The target is a bacterial DUF4440 domain-containing protein.

Target sequence: MDTSNEAQVRELIASWTHAVRSKDRDALLACHTDDVVLFDVIPPLQIQGLEAYRQQWELFFAVDPGGPGSFELTDLHVSTGDTIAFAHALLKVAGSTARLTLGCRKLDGKWLIAHEHHSFSSK

Starting minibinder sequence: MSEEEEYRRFVEENLLDVVREFLREHLGEEEAEEVYEKVKREILEGRVPPVKFFFAVYIDDEEERVRKLSKHVAEVRAR

Backbone model:
């Protein structure tokens, strides 16, 4: 029985958010392509590659206690083709609500996050 | 622009003004300026990670936002 591409992308996103809530760095990185690009809510302008991605997340982990409810998506929409997908949601994080966009690729039969964009509306 | 300069500009342009306004709303103007200068100094000199204040500013619930910002300010004042 084949799991649909949408279901697989939703499972990828669930794995990613679980890794964040549990502060599981290995699981977090495993959700991403080697050449992931992150646009974060704080500098630098862009983050390229897994090592830079890991370092950027250490800033967040230093200030967030983690655990259940600490990183939750609402209004998650997934649009998928055979090898490329995108998703967007509202992200409840650290007591605030951010906007999330993800770009995903299917590589060697496995869906991975290739682009990750976090933003707040203007303050 | 170097990454360090970009970070400093981000902190100065996006965070410190918001913290200053919070302090003015919750302390008298003279006390607010005194506390602000200490908070600014501790952040820019690298003793306090600015991300704590950054995420607190964006907390949706006003009571929780005030509580969290006040806690962080108190921690800086205790230094």
């Amino acid at each position: 029985m084949d799991t649909s591409n949408e279901a697989q992308v939703r499972e990828l996103i669930a794995s990613w958010t679980h890794a964040v809530r549990s502060k599981d760095r290995d699981a977090l990185l495993a959700c991403h392509t080697d050449d992931v690009v992150l646009f974060d809510v704080i500098p630098p302008l862009q983050i390229q590659g897994l090592e830079a991605y890991r370092q950027q997340w250490e800033l967040f982990f230093a200030v967030d206690p983690g655990g259940p409810g600490s990183f939750e998506l609402t209004d998650l929409h997934v649009s998928t083709g055979d090898t490329i997908a995108f998703a967007h949601a509202l992200l409840k994080v650290a007591g605030s609500t951010a906007r999330l966009t993800l770009g995903c690729r299917k590589l060697d039969g496995k869906w991975l996050i290739a682009h990750e964009h976090h933003s707040f509306s203007s303050k | 622009m170097s990454e360090e300069e970009e970070y400093r500009r981000f902190v100065e342009e996006n965070l410190l003004d918001v913290v200053r306004e919070f302090l003015r709303e919750h302390l008298g103007e003279e006390e607010a300026e005194e506390v602000y200068e200490k908070v600014k100094r501790e952040i820019l000199e690298g003793r306090v990670p600015p991300v704590k204040f950054f995420f607190a500013v964006y907390i949706d619930d006003e009571e929780e936002r005030v509580r969290k910002l006040s806690k962080h300010v108190a921690e800086v004042r205790a230094r």

All structures here are computed rather than measured, as is every judgement of whether a change strengthens, weakens or preserves binding.

Problem. Is the swap P50F, in helix 3 of the starting binder, predicted to harm or help the complex?

Solution. It helps greatly, and this variant becomes the parent, the best design so far and the basis for further swaps. P50 has no lasting contact with the target, whereas F50 rests against I42 in a target loop. Binder Y7 also gains a hydrogen bond to the backbone of target P43. The aromatic ring probably helps by covering more of this hydrophobic loop.

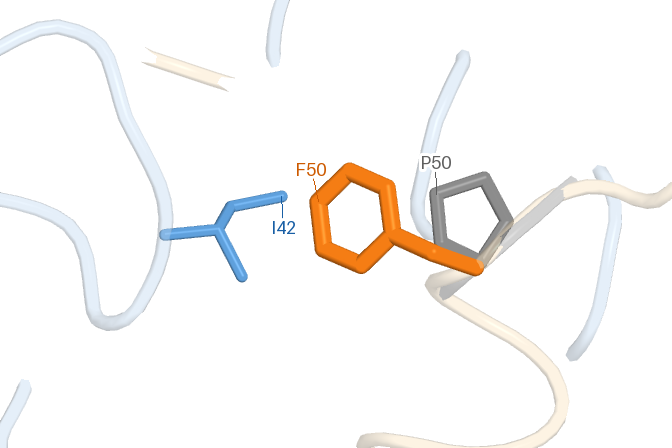
P50F beside target I42, with the old side chain in gray, the new one in orange and the target in blue. These views use one predicted model apiece and draw its polar contacts as dashes; some don't hold up in repeat predictions, and the text doesn't count them.

Problem. Comment on whether Y7F+F54L favours or disfavours predicted binding.

Solution. It disfavours binding, and the parent stays. In helix 1, F7 lacks the hydroxyl of Y7, loses the hydrogen bond to target P43 and only grazes that residue. In helix 3, F54 lies against target V41, I42 and F120, while the smaller L54 just brushes V41 and I42. Both swaps thin the interface, so this variant cannot apportion the loss.

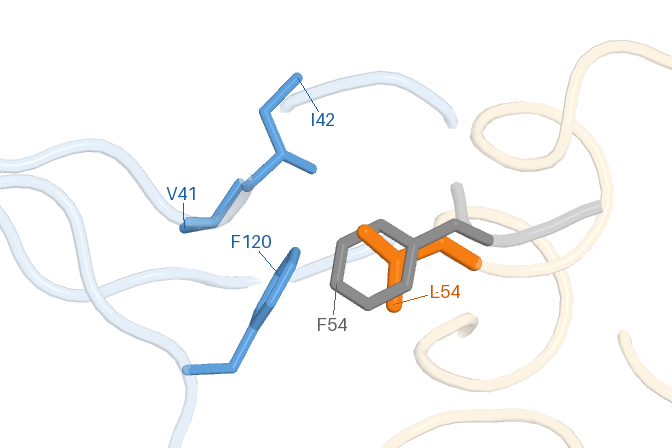
F54L with target V41, I42 and F120.

Problem. Is the F10Y+F54M+Y58D variant expected to be a better binder than the parent?

Solution. No, it is far poorer, and no reliable bound structure emerges. In the parent, F10 covers target I42 and P43, F54 covers V41, I42 and F120, and Y58 meets F120 and K123. Adding a hydroxyl, removing a ring and putting a charge beside target F120 could each disturb this largely nonpolar surface.

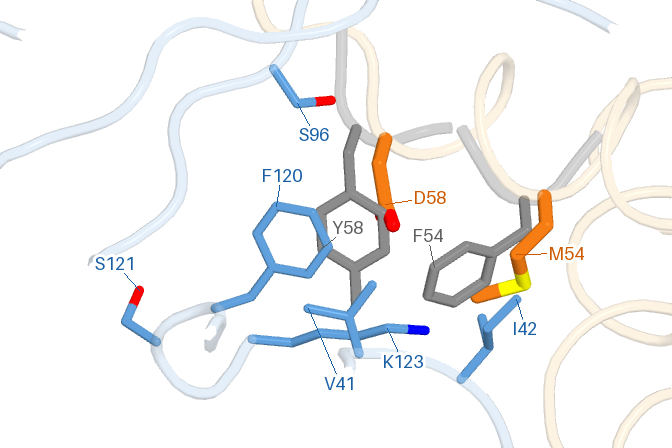
Y58D and F54M with target V41, I42, S96, F120, S121 and K123.

Problem. In the model, is F54L alone harmful or helpful?

Solution. Harmful. L54 gives up target V41 and F120 and scarcely reaches I42. Binder F55 trades target V41 for A94, and binder D60 loses its hydrogen bond to the backbone of target T97. This swap is therefore enough to cause a loss without Y7F. Leucine is hydrophobic too, so the site seems to need the breadth of the ring.

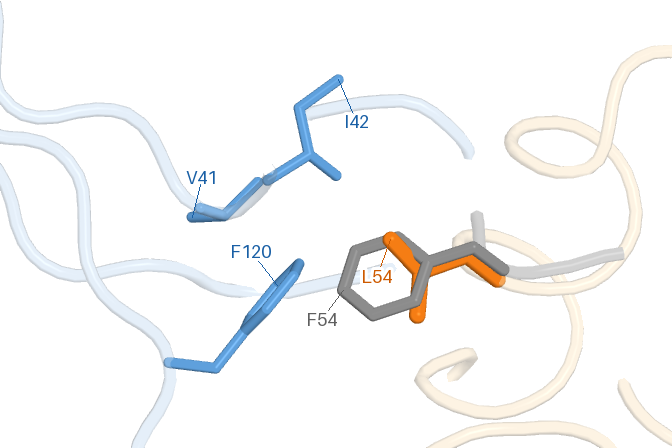
F54L on its own, with target V41, I42 and F120.

Problem. Does K52S+F55S favour or disfavour computed binding?

Solution. It strongly disfavours binding, and the binder can no longer be placed with confidence. In the parent's helix 3, K52 leans on target V63, and F55 sits among target V41, F60 and F120. Small, polar serines would leave these hydrophobic residues uncovered. The lost ring is the likelier cause, but neither swap is tested alone.

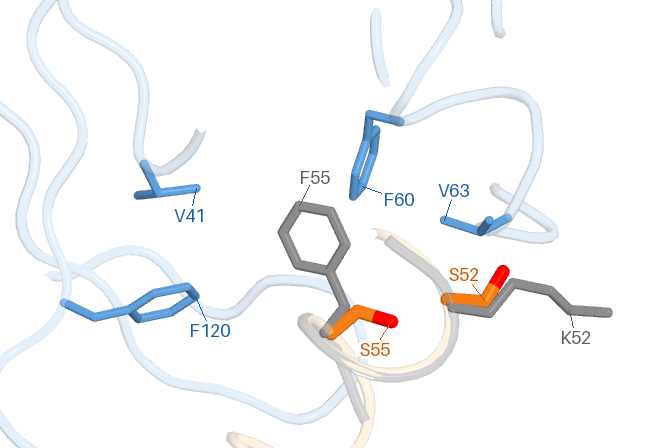
F55S and K52S laid onto the parent's pose, with target V41, F60, V63 and F120.

Problem. Would E3L+D60E be predicted to make a better binder than the parent?

Solution. Yes, a far better one, and it becomes the parent. Near the start of helix 1, E3 makes no steady contact, but L3 settles against target P44, a natural partner for a nonpolar side chain. In the binder loop after helix 3, E60 does what D60 did, touching target S96 and hydrogen bonding to G95 and T97. Binder Y58 gains a backbone hydrogen bond to target S96, and binder R65 no longer sits near the like charge of target K123. Y7 loses its bond to target P43, yet the pair of swaps succeeds, with the credit undivided.

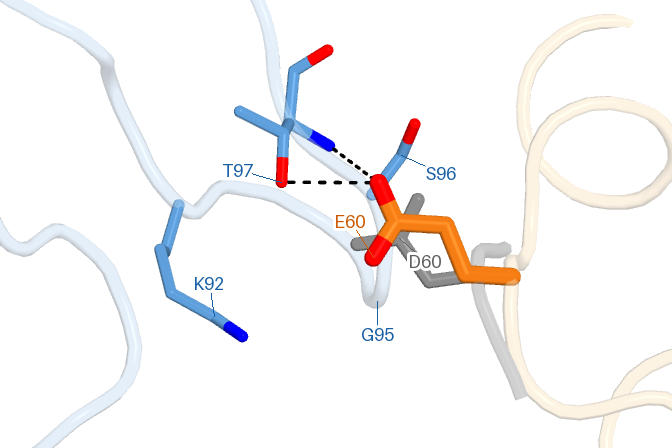
D60E with target K92, G95, S96 and T97.

Problem. Is F50Y+F54D computed to be harmful or helpful to the complex?

Solution. Very harmful, and the binder shifts on the target. D54 puts a carboxylate where a ring covered target V41, I42 and F120, and it hardly reaches I42. Y50 contacts target P43 instead of I42. Binder L3 and E6 leave target P44, and E6 loses its hydrogen bond to the backbone of target L45. A charge probably suits this greasy patch poorly, though F50Y may contribute.

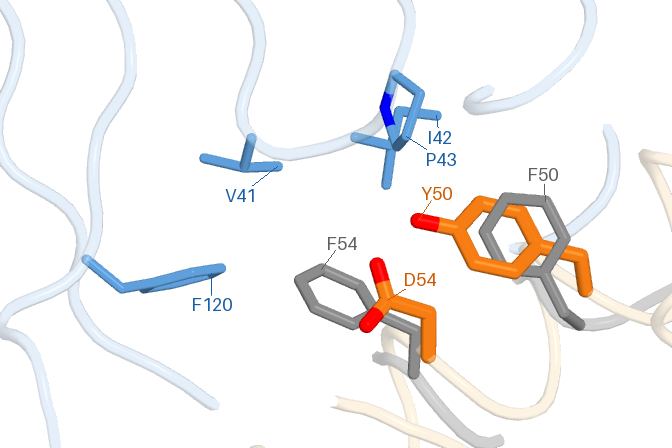
F54D and F50Y with target V41, I42, P43 and F120.

Problem. Comment on whether Y58L+I59V favours or disfavours binding in the model.

Solution. It favours binding, and both swaps pass into the new parent. At the end of helix 3, L58 keeps the backbone hydrogen bond to target S96 and the contact with F120, but lets go of K123. V59, like I59, only skims target A94 and G95. Binder V51 and K52 gain contact with target V63 and Y7 regains its bond to target P43, while F55 loses target V41 and V63. The smaller side chains may let the binder seat a little differently. Evidently position 58 does not need a ring.

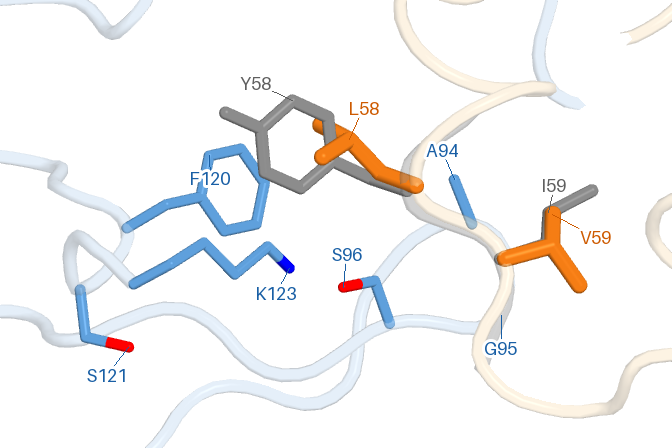
Y58L and I59V with target A94, G95, S96, F120, S121 and K123.

Problem. Is the F54G+L58K variant predicted to outdo the parent?

Solution. No, it is much poorer and has no dependable binding pose. Glycine removes the side chain that spans target V41, I42 and F120, and may loosen helix 3. Lysine brings a positive charge to a position beside target F120 and not far from target K123. Either could account for the result.

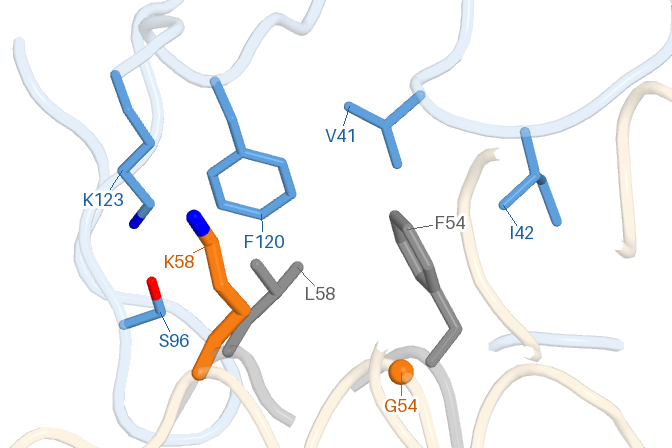
L58K and F54G laid onto the parent's pose, with target V41, I42, S96, F120 and K123.

Problem. Does the prediction make F10D+F54M+L58S harmful or helpful?

Solution. Severely harmful, with no trustworthy model of the complex. The parent's F10, F54 and L58 together cover target V41, I42, P43 and F120. An acid, a flexible methionine and a small serine presumably cannot reproduce that hydrophobic cover, although their separate effects are unknown.

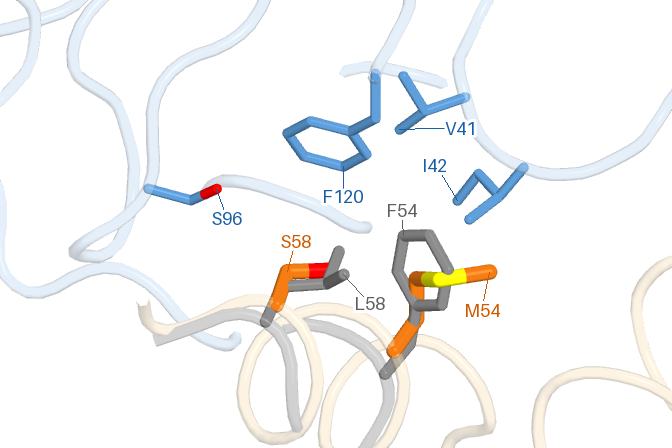
L58S and F54M with target V41, I42, S96 and F120.

Problem. Is V51T+F55N+L58K expected to favour or disfavour binding?

Solution. It heavily disfavours binding, and the binder's position becomes uncertain. In the parent, V51 meets target V63, F55 meets target F60, A94 and F120, and L58 also meets F120. Each swap adds polarity to this face of helix 3, and burying polar groups without partners is usually costly.

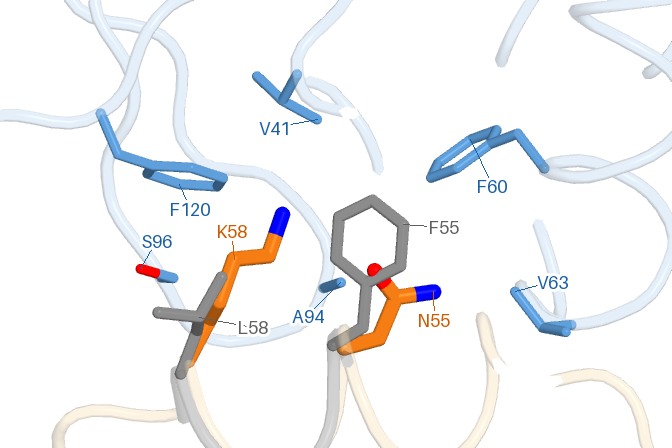
F55N and L58K laid onto the parent's pose, with target V41, F60, V63, A94, S96 and F120.

Problem. Does N14W+H26N give a better predicted binder than the parent?

Solution. No, a much poorer one. Neither helix 1 position holds a steady target contact, before or after. The losses appear earlier in the helix, where E6 leaves target P43 and the hydrogen bonds from E6 and Y7 to the backbone of target L45 and P43 disappear. The swaps may disturb how the helix sits, but the contacts do not show how.

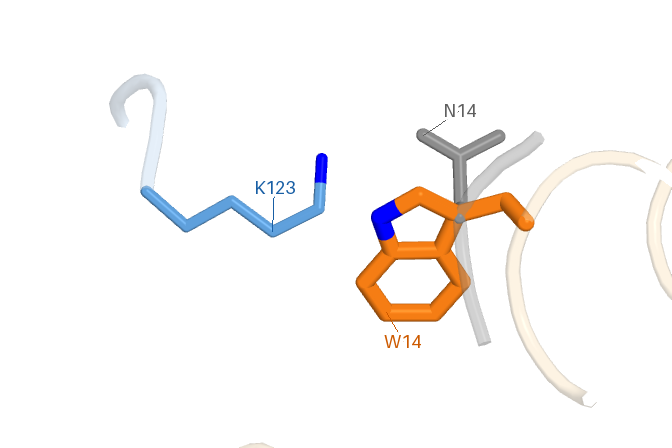
N14W with target K123.

Problem. Is L3I+V51L+F55M harmful or helpful to the modelled complex?

Solution. Harmful, even though some contacts are added. I3 reaches target P43 as well as P44, and L51 reaches target I42 and L59 as well as V63. M55, however, keeps target F60 and picks up V63 while losing A94 and F120. Binder F54 loses target V41, and the E6 and Y7 hydrogen bonds go too. Staying hydrophobic is not sufficient, which suggests that shape matters.

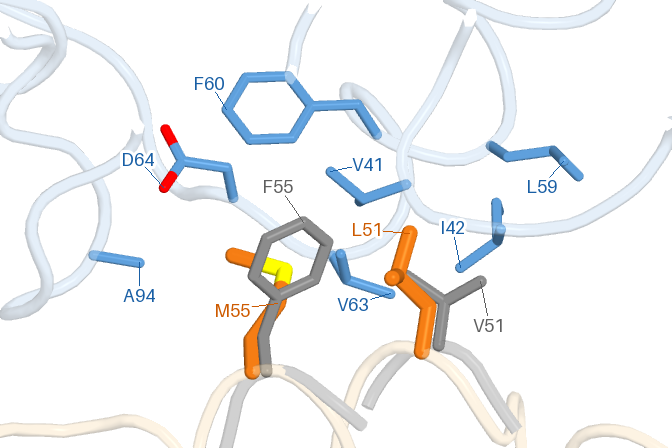
F55M and V51L with target V41, I42, L59, F60, V63, D64 and A94.

Problem. Comment on whether R47E+V48A favours or disfavours computed binding.

Solution. It disfavours binding by a wide margin. Both positions lie early in helix 3, facing a target helix. R47 grazes target L59, and E47 presses more closely on it. V48 brushes target A62 and V63, and A48 brushes only V63. Binder Y7 loses its hold on target P43. Reversing a charge beside a leucine and trimming a nonpolar side chain may both cost something, but such light contacts hardly explain so large a drop.

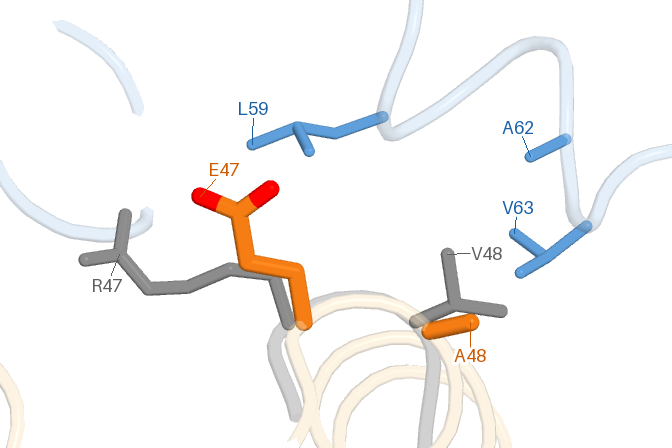
V48A and R47E with target L59, A62 and V63.

Problem. Is the F10Y+V51A variant computed to be a better binder than the parent?

Solution. No, it is far poorer. Y10 still lies against target I42 and P43, and A51 still touches target V63. Binder F55 gains target V63, while Y7 loses its bond to target P43. The contacts change little for such a loss. The new hydroxyl may be awkward beside the nonpolar loop, and alanine offers less surface than valine.

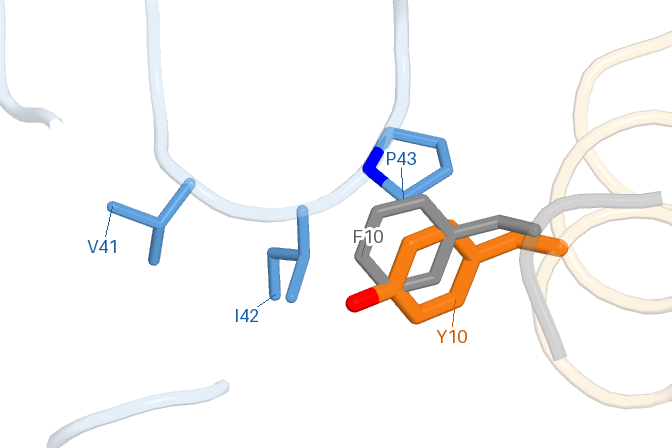
F10Y with target V41, I42 and P43.

Problem. Is N14W alone predicted to be harmful or helpful?

Solution. Very harmful. Like N14, W14 finds no steady partner on the target. Binder E6 again leaves target P43, and the E6 and Y7 hydrogen bonds to the target loop again vanish. H26N is thus not needed for that damage. In this parent, the bulky ring seems to unsettle helix 1 and gain nothing in return.

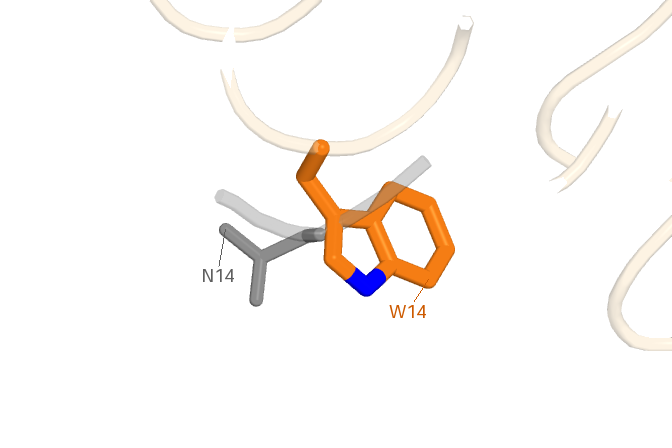
N14W, with no target residue near enough to be drawn.

Problem. Does V51A+K68R favour or disfavour modelled binding?

Solution. It disfavours binding. A51 keeps only a faint contact with target V63, while R68 in helix 4 grazes target A94 just as K68 does. Binder F55 gains target V41 and V63, and Y7 loses its bond to target P43. Both variants containing V51A fare worse, which points toward valine without proving it. The milder loss here also hints that F10Y adds a cost of its own.

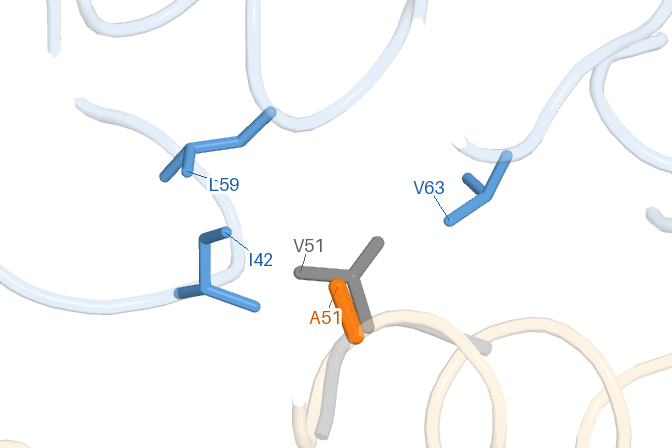
V51A with target I42, L59 and V63.

Problem. Is N14W+V18D+P49V expected to give a better binder than the parent?

Solution. Yes, and it becomes the new parent. V18 has no steady target contact, but D18 forms a salt bridge with K123, the target's C-terminal residue. W14 now lies against that lysine and makes a backbone hydrogen bond with it. In helix 3, V49, like P49, has no lasting target contact. Since N14W alone is damaging, its effect depends on its companions. Plausibly D18 holds K123 where the ring can meet it, although P49V may also play a part.

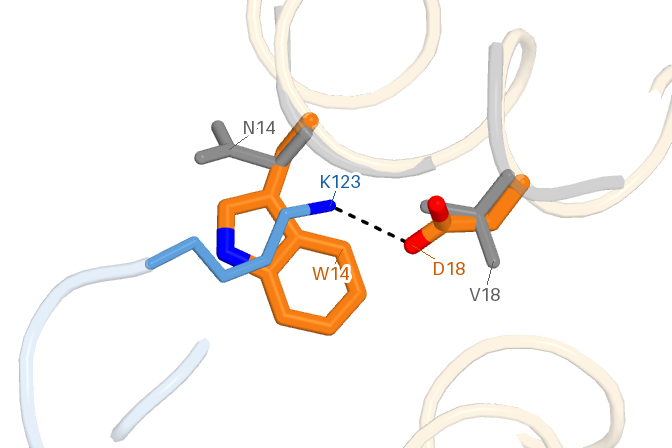
N14W and V18D with target K123.

Problem. Is D18E computed to be harmful or helpful to the complex?

Solution. Very harmful, so the parent stays. E18 has the same charge as D18 and is just one methylene longer, yet the salt bridge to target K123 is gone. Binder W14 also loses both its contact and its hydrogen bond with that lysine. This supports the inference that D18 positions K123 for W14, and that side-chain length matters as well as charge.

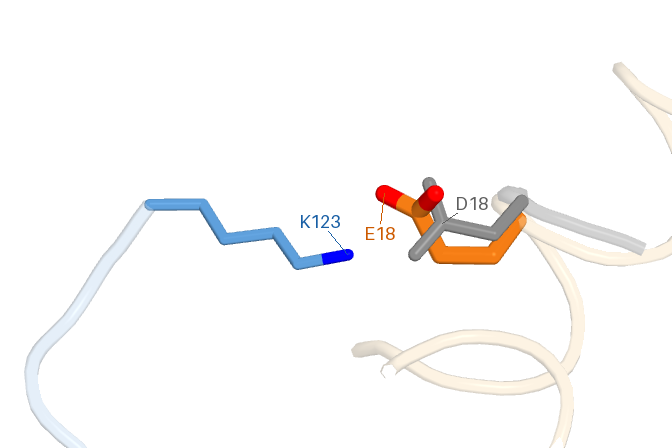
D18E with target K123.

The best design overall is the N14W+V18D+P49V variant, which carries E3L+N14W+V18D+P49V+P50F+Y58L+I59V+D60E relative to the start. It is predicted to bind far better than the starting design, and its interface is modelled with confidence.

Final sequence: MSLEEEYRRFVEEWLLDDVREFLREHLGEEEAEEVYEKVKREILEGRVVFVKFFFAVLVEDEEERVRKLSKHVAEVRAR

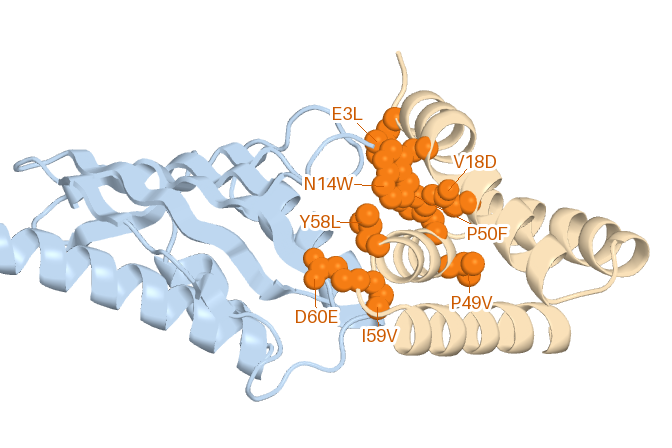
The whole final complex, with the target in pale blue, the binder in pale orange and the side chains that differ from the start as orange spheres.

The predictions favour a binder that covers the target's hydrophobic surface with well-fitted nonpolar side chains. On helix 3, they favour phenylalanine at 50 against target I42, at 54 against V41, I42 and F120, and at 55 against F60, A94 and F120. The best design flanks these with L58 on target F120, V51 and K52 on target V63, and V48 on target A62. On helix 1, L3 and F10 cover the target loop from I42 to P44. The single swaps P50F and F54L give the clearest evidence for rings, while most other preferences are inferred from combined swaps.

Polar groups are favoured where they have partners. Binder E6 and Y7 bond to the backbone of the target loop, and an acidic residue at 60 bonds to target G95 and T97. Aspartate at 18 pairs with target K123, with W14 alongside.

The predictions argue against shrinking F54, replacing F55, or putting small polar or charged residues at 10, 51, 54, 55 or 58. They also discourage R47E+V48A and tryptophan at 14 without D18. Even conservative swaps such as F54L and D18E lower predicted binding, so size and reach need as much care as chemical type.